Client: The target is a MoaF-like domain-containing protein from Amycolatopsis: MNDFPLTGQIWRIDYGEIAFEHDYRVPGKLSFVLPTDGSTMTVDLAVTKLRDNLYLLRFEDGGYASMVAIEDLAANTVNTTMFVHHDSSMMNFTGKISRVDA

My starting binder is this nanobody, numbered sequentially along its chain: DVQLVESGGGLVQAGGSLGLSCAASGTTISGNTMGWYRQAPGKQREMVATSLKYGLIQYADSAKGRFTISRDNAKNTVYLQMNSLKPEDTAVYYCNYWDVRSYDDDGNYWGQGTQVTVSS

In silico complex, binder last:
Amino acid sequence: MNDFPLTGQIWRIDYGEIAFEHDYRVPGKLSFVLPTDGSTMTVDLAVTKLRDNLYLLRFEDGGYASMVAIEDLAANTVNTTMFVHHDSSMMNFTGKISRVDA
Amino acid sequence: DVQLVESGGGLVQAGGSLGLSCAASGTTISGNTMGWYRQAPGKQREMVATSLKYGLIQYADSAKGRFTISRDNAKNTVYLQMNSLKPEDTAVYYCNYWDVRSYDDDGNYWGQGTQVTVSS
Repeated sequence: MNDFPLTGQIWRIDYGEIAFEHDYRVPGKLSFVLPTDGSTMTVDLAVTKLRDNLYLLRFEDGGYASMVAIEDLAANTVNTTMFVHHDSSMMNFTGKISRVDA
Repeated sequence: DVQLVESGGGLVQAGGSLGLSCAASGTTISGNTMGWYRQAPGKQREMVATSLKYGLIQYADSAKGRFTISRDNAKNTVYLQMNSLKPEDTAVYYCNYWDVRSYDDDGNYWGQGTQVTVSS
């Protein structure tokens, strides 16, 4: 059973210097607004349940970047690794998550 | 045609500061990834600072705390402020633009480079 408990909801992902709103309302998709220009991205979202309250999220931005995030729903934290394809760089971000559409 | 023109390079003493500019034409930088890379003689080109389309900024370890990438969207220009310069920062500095709507290498653009030389 790979039901993602945040499906149908909108959550804030706060990395400190920058934050995003992750829109999970469409099953199997993730949408978020780019702070740099206000446009919306929609990507396919793959979710793996690691254990109760701990989920691995994977999504890609075309050929530009791949993201792997671990969301801990008990601690309301996220640990995200981004791989930028064109220069093979890897970036790590940690942050806090909170629901905003309740 | 996308063109990137770097400027602001030169000779500076160790401990000094230098500001680089990269003016873009033929596209807008807003919503796209911009970066600064450098290449010293005999070395591979390396990332110095990247301002990602998501609004995230990454610095190479060698640049953290000393260099700052920024943008002026009204001037279609990206900057690299370099402080506390060291002789090992000597290199040709290149501006990079990635058109994130492109699916292949023709969305990746480089300027001609500007030389930065740091004397001891």

What is the site like?

Consultant: It is a largely hydrophobic stretch of target strands, including F20, L34, Y64, M82, M91 and F93, with acidic D61 among them and loops carrying T36, D37 and H86. All structures and outcomes here are computational estimates, and none has been measured.

Client: Binder G31 in CDR1 grazes target T36 and D37. Does G to E at position 31 impair binding?

Consultant: No, predicted binding is left intact. E31 sits near the like charge of D37, apparently at little net cost. The starting design remains the incumbent.

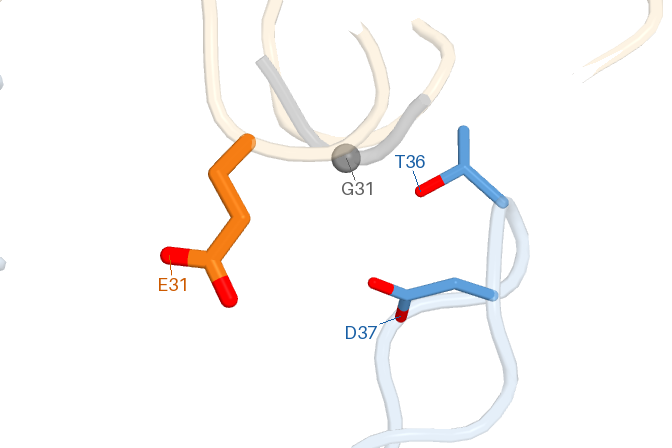
G to E at position 31 beside target T36 and D37, with the old side chain gray, the new one orange and target residues blue. Throughout, dashed lines are the polar contacts of just the one model drawn; a bond that most other predictions lack is treated as absent in the text.

Client: Binder W98 in CDR3 rests against target Y64 and H86. Tell me whether W to Y at position 98 affects binding.

Consultant: It seems to: predicted binding improves, making this candidate the incumbent. Y98 keeps both partners, and binder V100 reaches target G63. The smaller ring may fit more comfortably.

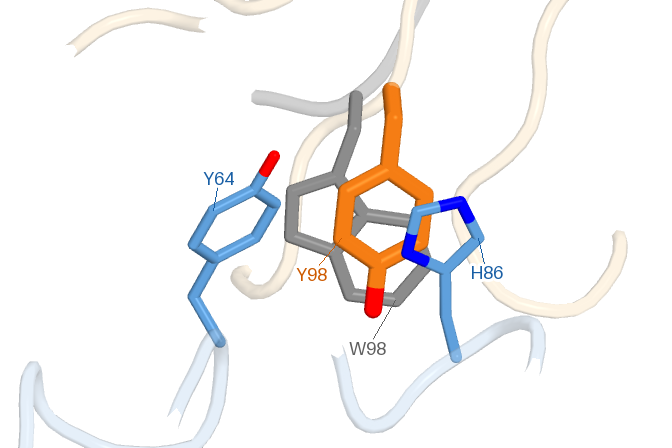
W to Y at position 98, with target Y64 and H86.

Client: Binder G55 in CDR2 skims target I18, P35 and T36. Is it true that G to E at position 55, plus Y to I at position 98, leaves binding unaffected?

Consultant: No, predicted binding drops sharply, with no reliable placement of the binder. Crowding at 55 or losing the ring at 98 could be responsible.

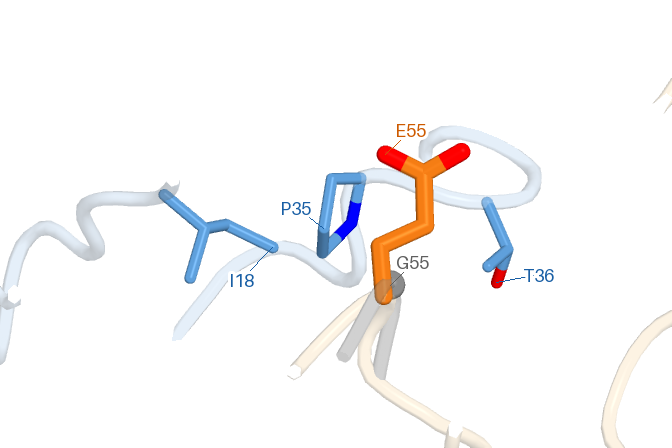
G to E at position 55, with target I18, P35 and T36.

Client: Does G to Y at position 55 alone, by those same residues, make the binder stick better?

Consultant: No, predicted binding is much worse, again without a dependable complex. The loop may need glycine's small size or backbone flexibility.

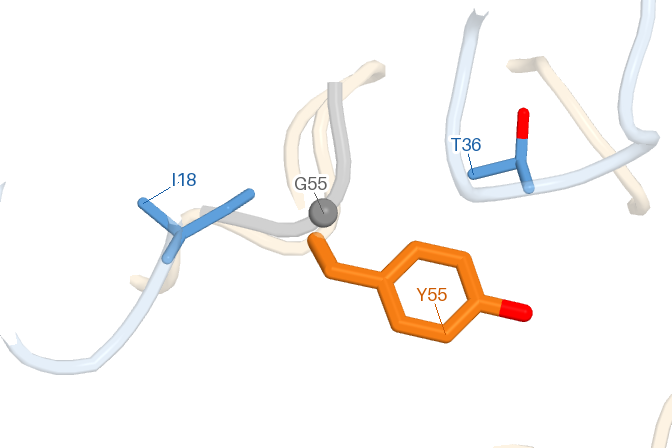
G to Y at position 55, with target I18 and T36.

Client: Binder Y54 in CDR2 touches target F20, L34, Y64 and M82 and hydrogen-bonds to D61, while V100 touches G63. Do Y to T at position 54 and V to F at position 100 impair binding?

Consultant: Yes, severely in the prediction, which yields no trustworthy arrangement. Removing a well-embedded ring may hurt, but the substitutions are confounded.

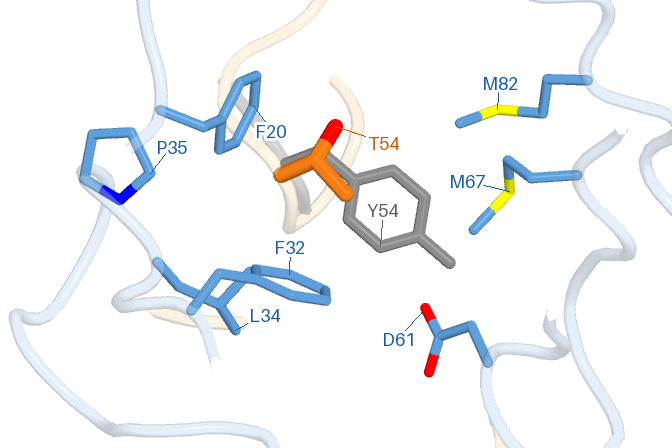
Y to T at position 54, with target residues including F20, L34, D61 and M82.

Client: Binder L56 in CDR2 contacts target I18 and F93. Tell me whether L to F at position 56 matters.

Consultant: It seems to: modelled binding improves, and this becomes the incumbent. F56 adds target Y15, F20 and M82, while binder Y54 gives up F20. The larger ring probably fills this hydrophobic patch better.

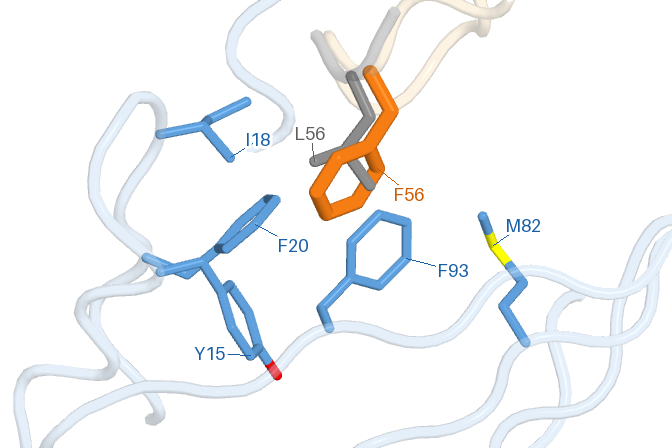
L to F at position 56, with target Y15, I18, F20, M82 and F93.

Client: Binder S30 in CDR1 touches target D37, and Y54 still bonds to D61. Would S to T at position 30 with Y to F at position 54 leave binding unaffected?

Consultant: No, it is expected to drop. T30 keeps D37 and F54 packs extensively, but the hydrogen bond to D61 goes, as does one from binder G31 to target T36. Those losses may explain it, though neither substitution is isolated.

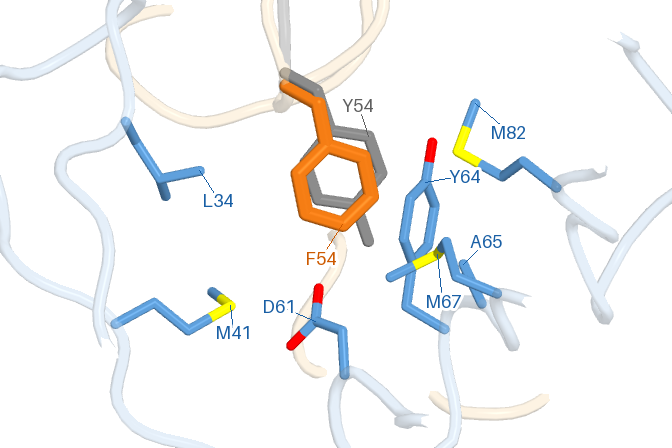
Y to F at position 54, with target residues including L34, D61, Y64 and M82.

Client: Binder Y54 and F56 cover the hydrophobic patch from target L34 to F93. Do Y to K at position 54 and F to T at position 56 help it stick?

Consultant: No, predicted binding is far worse, with no convincing docked structure. Replacing both rings with polar side chains probably strips away too much packing.

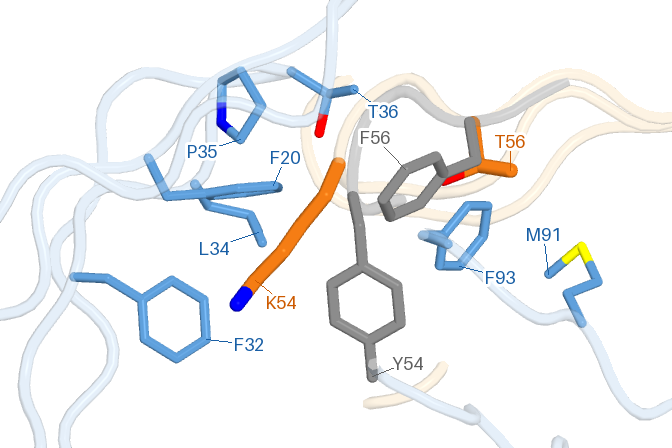
Y to K at position 54 and F to T at position 56, laid onto the earlier pose, with target residues including F20, L34 and F93.

Client: In CDR2, binder L52 touches target M82 and M91, while K53 contacts T36 and Y64 and salt-bridges to D61. Do L to F at position 52 and K to R at position 53 impair binding?

Consultant: No, they improve predicted binding, and both join the incumbent. F52 keeps the methionines, and R53 retains the salt bridge while adding target L34. Fuller packing is plausible, with the credit undivided.

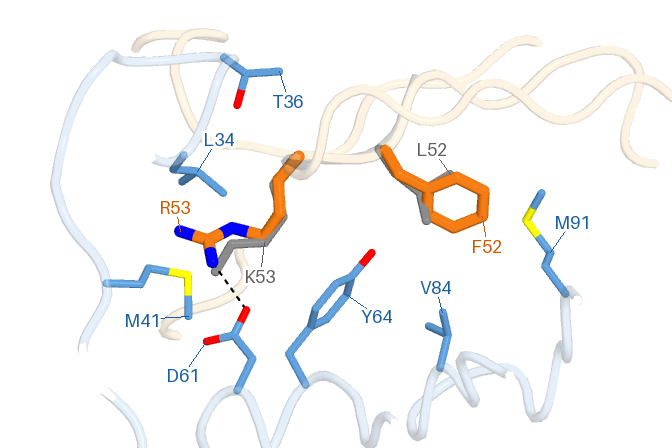
L to F at position 52 and K to R at position 53, with target residues including L34, D61 and M91.

Client: Binder Y54 now touches target L34, D61, Y64, A65, M67 and M82. Tell me whether Y to T at position 54 alone affects binding.

Consultant: It seems to: computed binding weakens greatly. T54 touches only D61, and hydrogen bonds from binder G31 to target T36 and binder T33 to target Y64 disappear. In this setting, the ring apparently steadies neighbouring contacts.

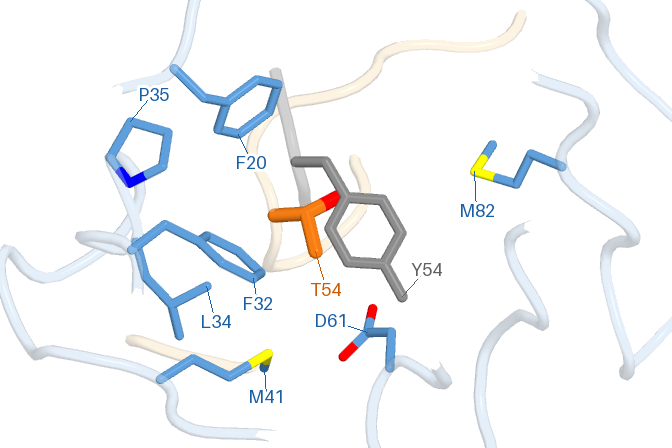
Y to T at position 54, with target residues including L34, D61 and M82.

Client: The backbone of binder G31 now hydrogen-bonds to target T36. Is it true that G to L at position 31 changes nothing?

Consultant: No, predicted binding falls steeply. L31 leans on target D37 and loses those bonds. A side chain may obstruct this close approach, which had not formed when glutamate was tolerated.

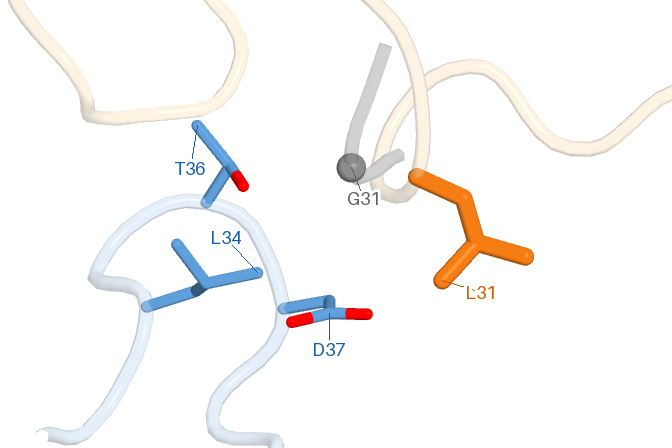
G to L at position 31, with target L34, T36 and D37.

Client: Binder T33 in CDR1 hydrogen-bonds to target Y64, and Y54 retains its broad contacts. Do T to D at position 33 and Y to T at position 54 make it stick better?

Consultant: Yes, predicted binding improves, giving a new incumbent. D33 hydrogen-bonds to target Y64 and H86, T54 touches M82, and binder R53 adds a backbone bond to Y64. Since T54 alone fared badly, D33 makes the difference here, perhaps by anchoring a shifted fit. Its effect alongside Y54 is unknown.

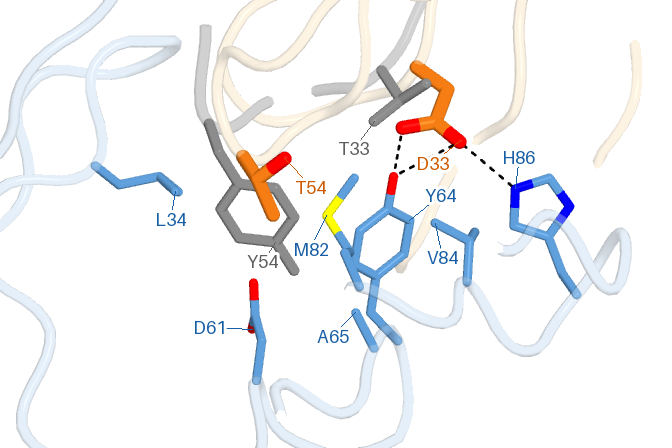
T to D at position 33 and Y to T at position 54, with target residues including Y64, M82 and H86.

Client: Binder T54 touches only target M82. Does T to V at position 54 impair binding?

Consultant: Yes, heavily in the model. V54 adds target L34, but binder D33 loses its bond to H86. Valine is about threonine's size, so the hydroxyl may matter, though the contacts don't show how.

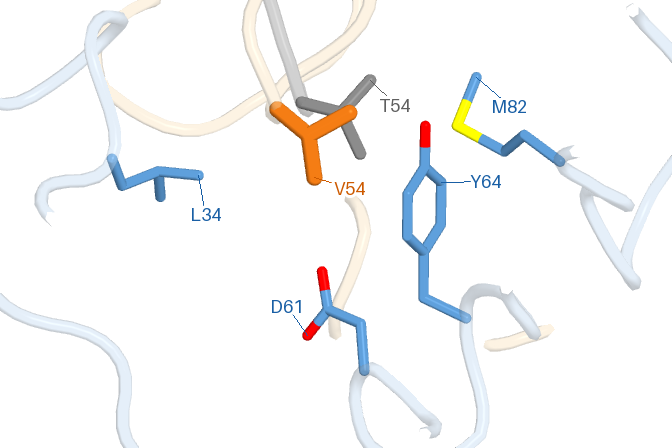
T to V at position 54, with target L34, D61, Y64 and M82.

Client: Binder R53 contacts target L34, T36 and Y64 and pairs with D61. Tell me whether R to S at position 53 affects binding.

Consultant: It seems to: predicted binding weakens drastically. S53 keeps T36 and some Y64 contact but loses L34 and the salt bridge, suggesting that length and positive charge count.

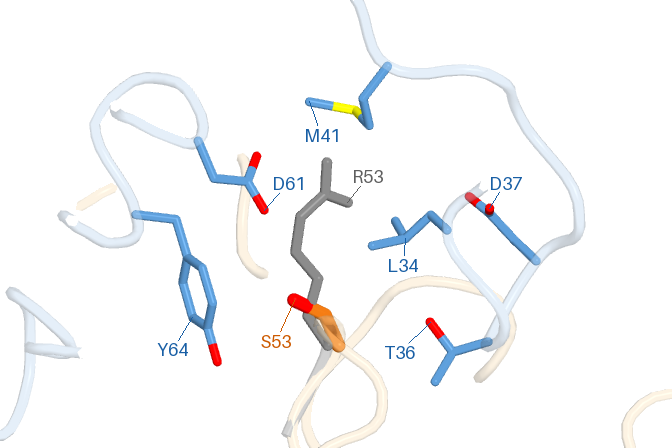
R to S at position 53, with target residues including L34, T36, D61 and Y64.

Client: Binder F56 fills its hydrophobic patch, and Y98 touches target H86. Would F to V at position 56 with Y to R at position 98 leave binding unaffected?

Consultant: No, modelled binding drops. R98 still meets H86, but V56 loses target Y15, I18 and F20. That lost packing is the likelier cause, though R98 may contribute.

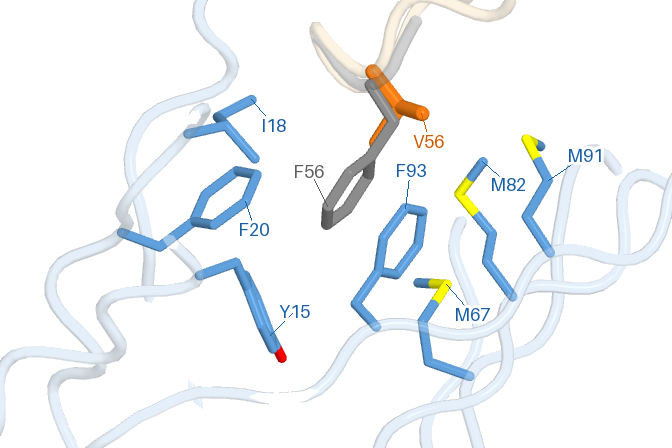
F to V at position 56, with target residues including Y15, I18, F20 and F93.

Client: Binder F52 touches target M82, V84, S89 and M91, and V100 touches Y64. Do F to M at position 52 and V to I at position 100 strengthen binding?

Consultant: No, predicted binding is worse. I100 keeps Y64, while M52 loses V84 and S89. Reduced coverage may be why, but either substitution could matter.

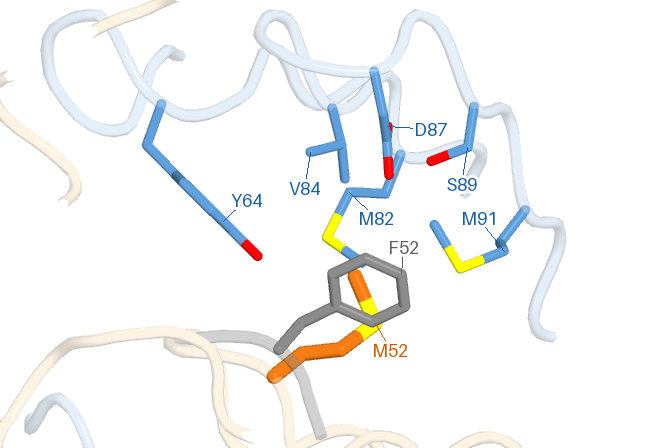
F to M at position 52, with target residues including M82, V84, S89 and M91.

Client: Binder S30 touches target D37, and G31 bonds backbone to backbone with T36. Do S to K at position 30 and G to Y at position 31 impair binding?

Consultant: Yes, predicted binding suffers badly. Both touch D37 and K30 bonds to T36, but position 31 loses its bond and binder R53 sheds contacts. As with leucine, bulk at 31 is a likely culprit.

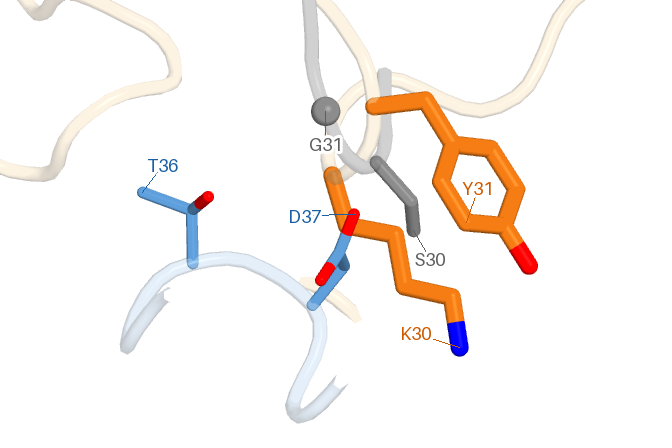
S to K at position 30 and G to Y at position 31, with target T36 and D37.

Client: Tell me whether F to R at position 52, over target M82, V84, S89 and M91, affects binding.

Consultant: It doesn't appear to in the prediction, so the incumbent stays. R52 loses M91 but keeps M82 and V84, salt-bridges to target D87 and hydrogen-bonds to S89. Polar gains may offset lost packing.

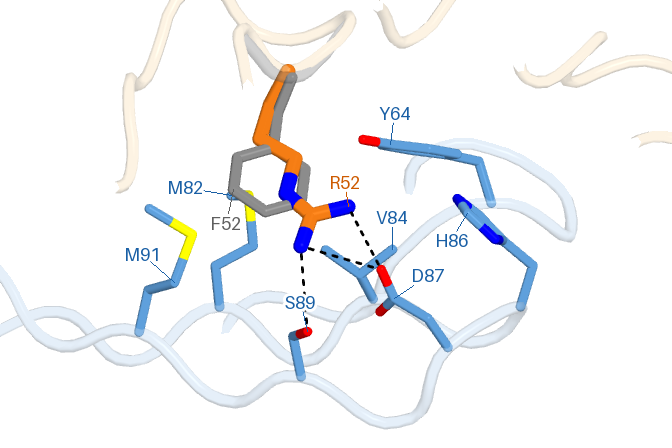
F to R at position 52, with target residues including M82, V84, D87 and S89.

Client: Is it true that T to D at position 54, next to target M82, leaves binding unaffected?

Consultant: No, predicted binding plunges, and no credible complex emerges. A carboxylate probably sits poorly among hydrophobic residues and near target D61.

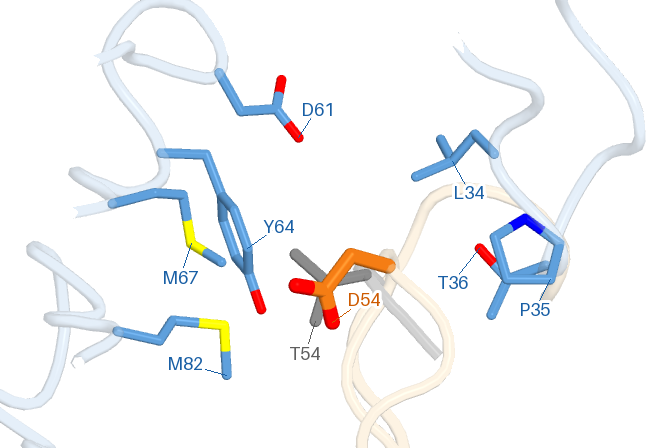
T to D at position 54, laid onto the earlier pose, with target residues including L34, D61 and M82.

Client: Which candidate comes out best overall?

Consultant: The incumbent carrying D33, F52, R53, T54, F56 and Y98, confidently modelled and predicted to bind far better than the start: DVQLVESGGGLVQAGGSLGLSCAASGTTISGNDMGWYRQAPGKQREMVATSFRTGFIQYADSAKGRFTISRDNAKNTVYLQMNSLKPEDTAVYYCNYYDVRSYDDDGNYWGQGTQVTVSS

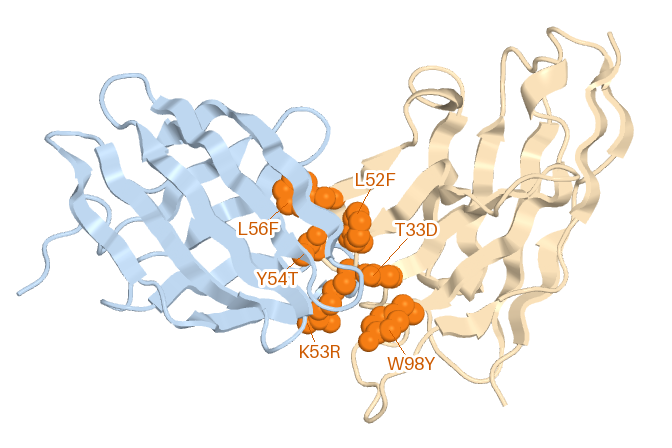
The final complex, with the target pale blue, the binder pale orange and side chains differing from the start as orange spheres.

Client: What does this target want from a binder?

Consultant: The predictions favor CDR2 as the core: an aromatic ring at 56 against target Y15, I18, F20, M82 and F93, a long cation at 53 for D61, and F or R at 52 spanning M82, V84 and S89. Around it, they favor D33 bonding to target Y64 and H86, tyrosine at 98 beside H86, and glycine at 31 for close approach to T36.

Position 54 depends on context: tyrosine is preferred with binder T33, whereas threonine does well with D33. The predictions disfavor charge at 54, valine in place of that threonine, bulky hydrophobic residues at 31, larger residues at 55, and shortening the side chains at 53 or 56.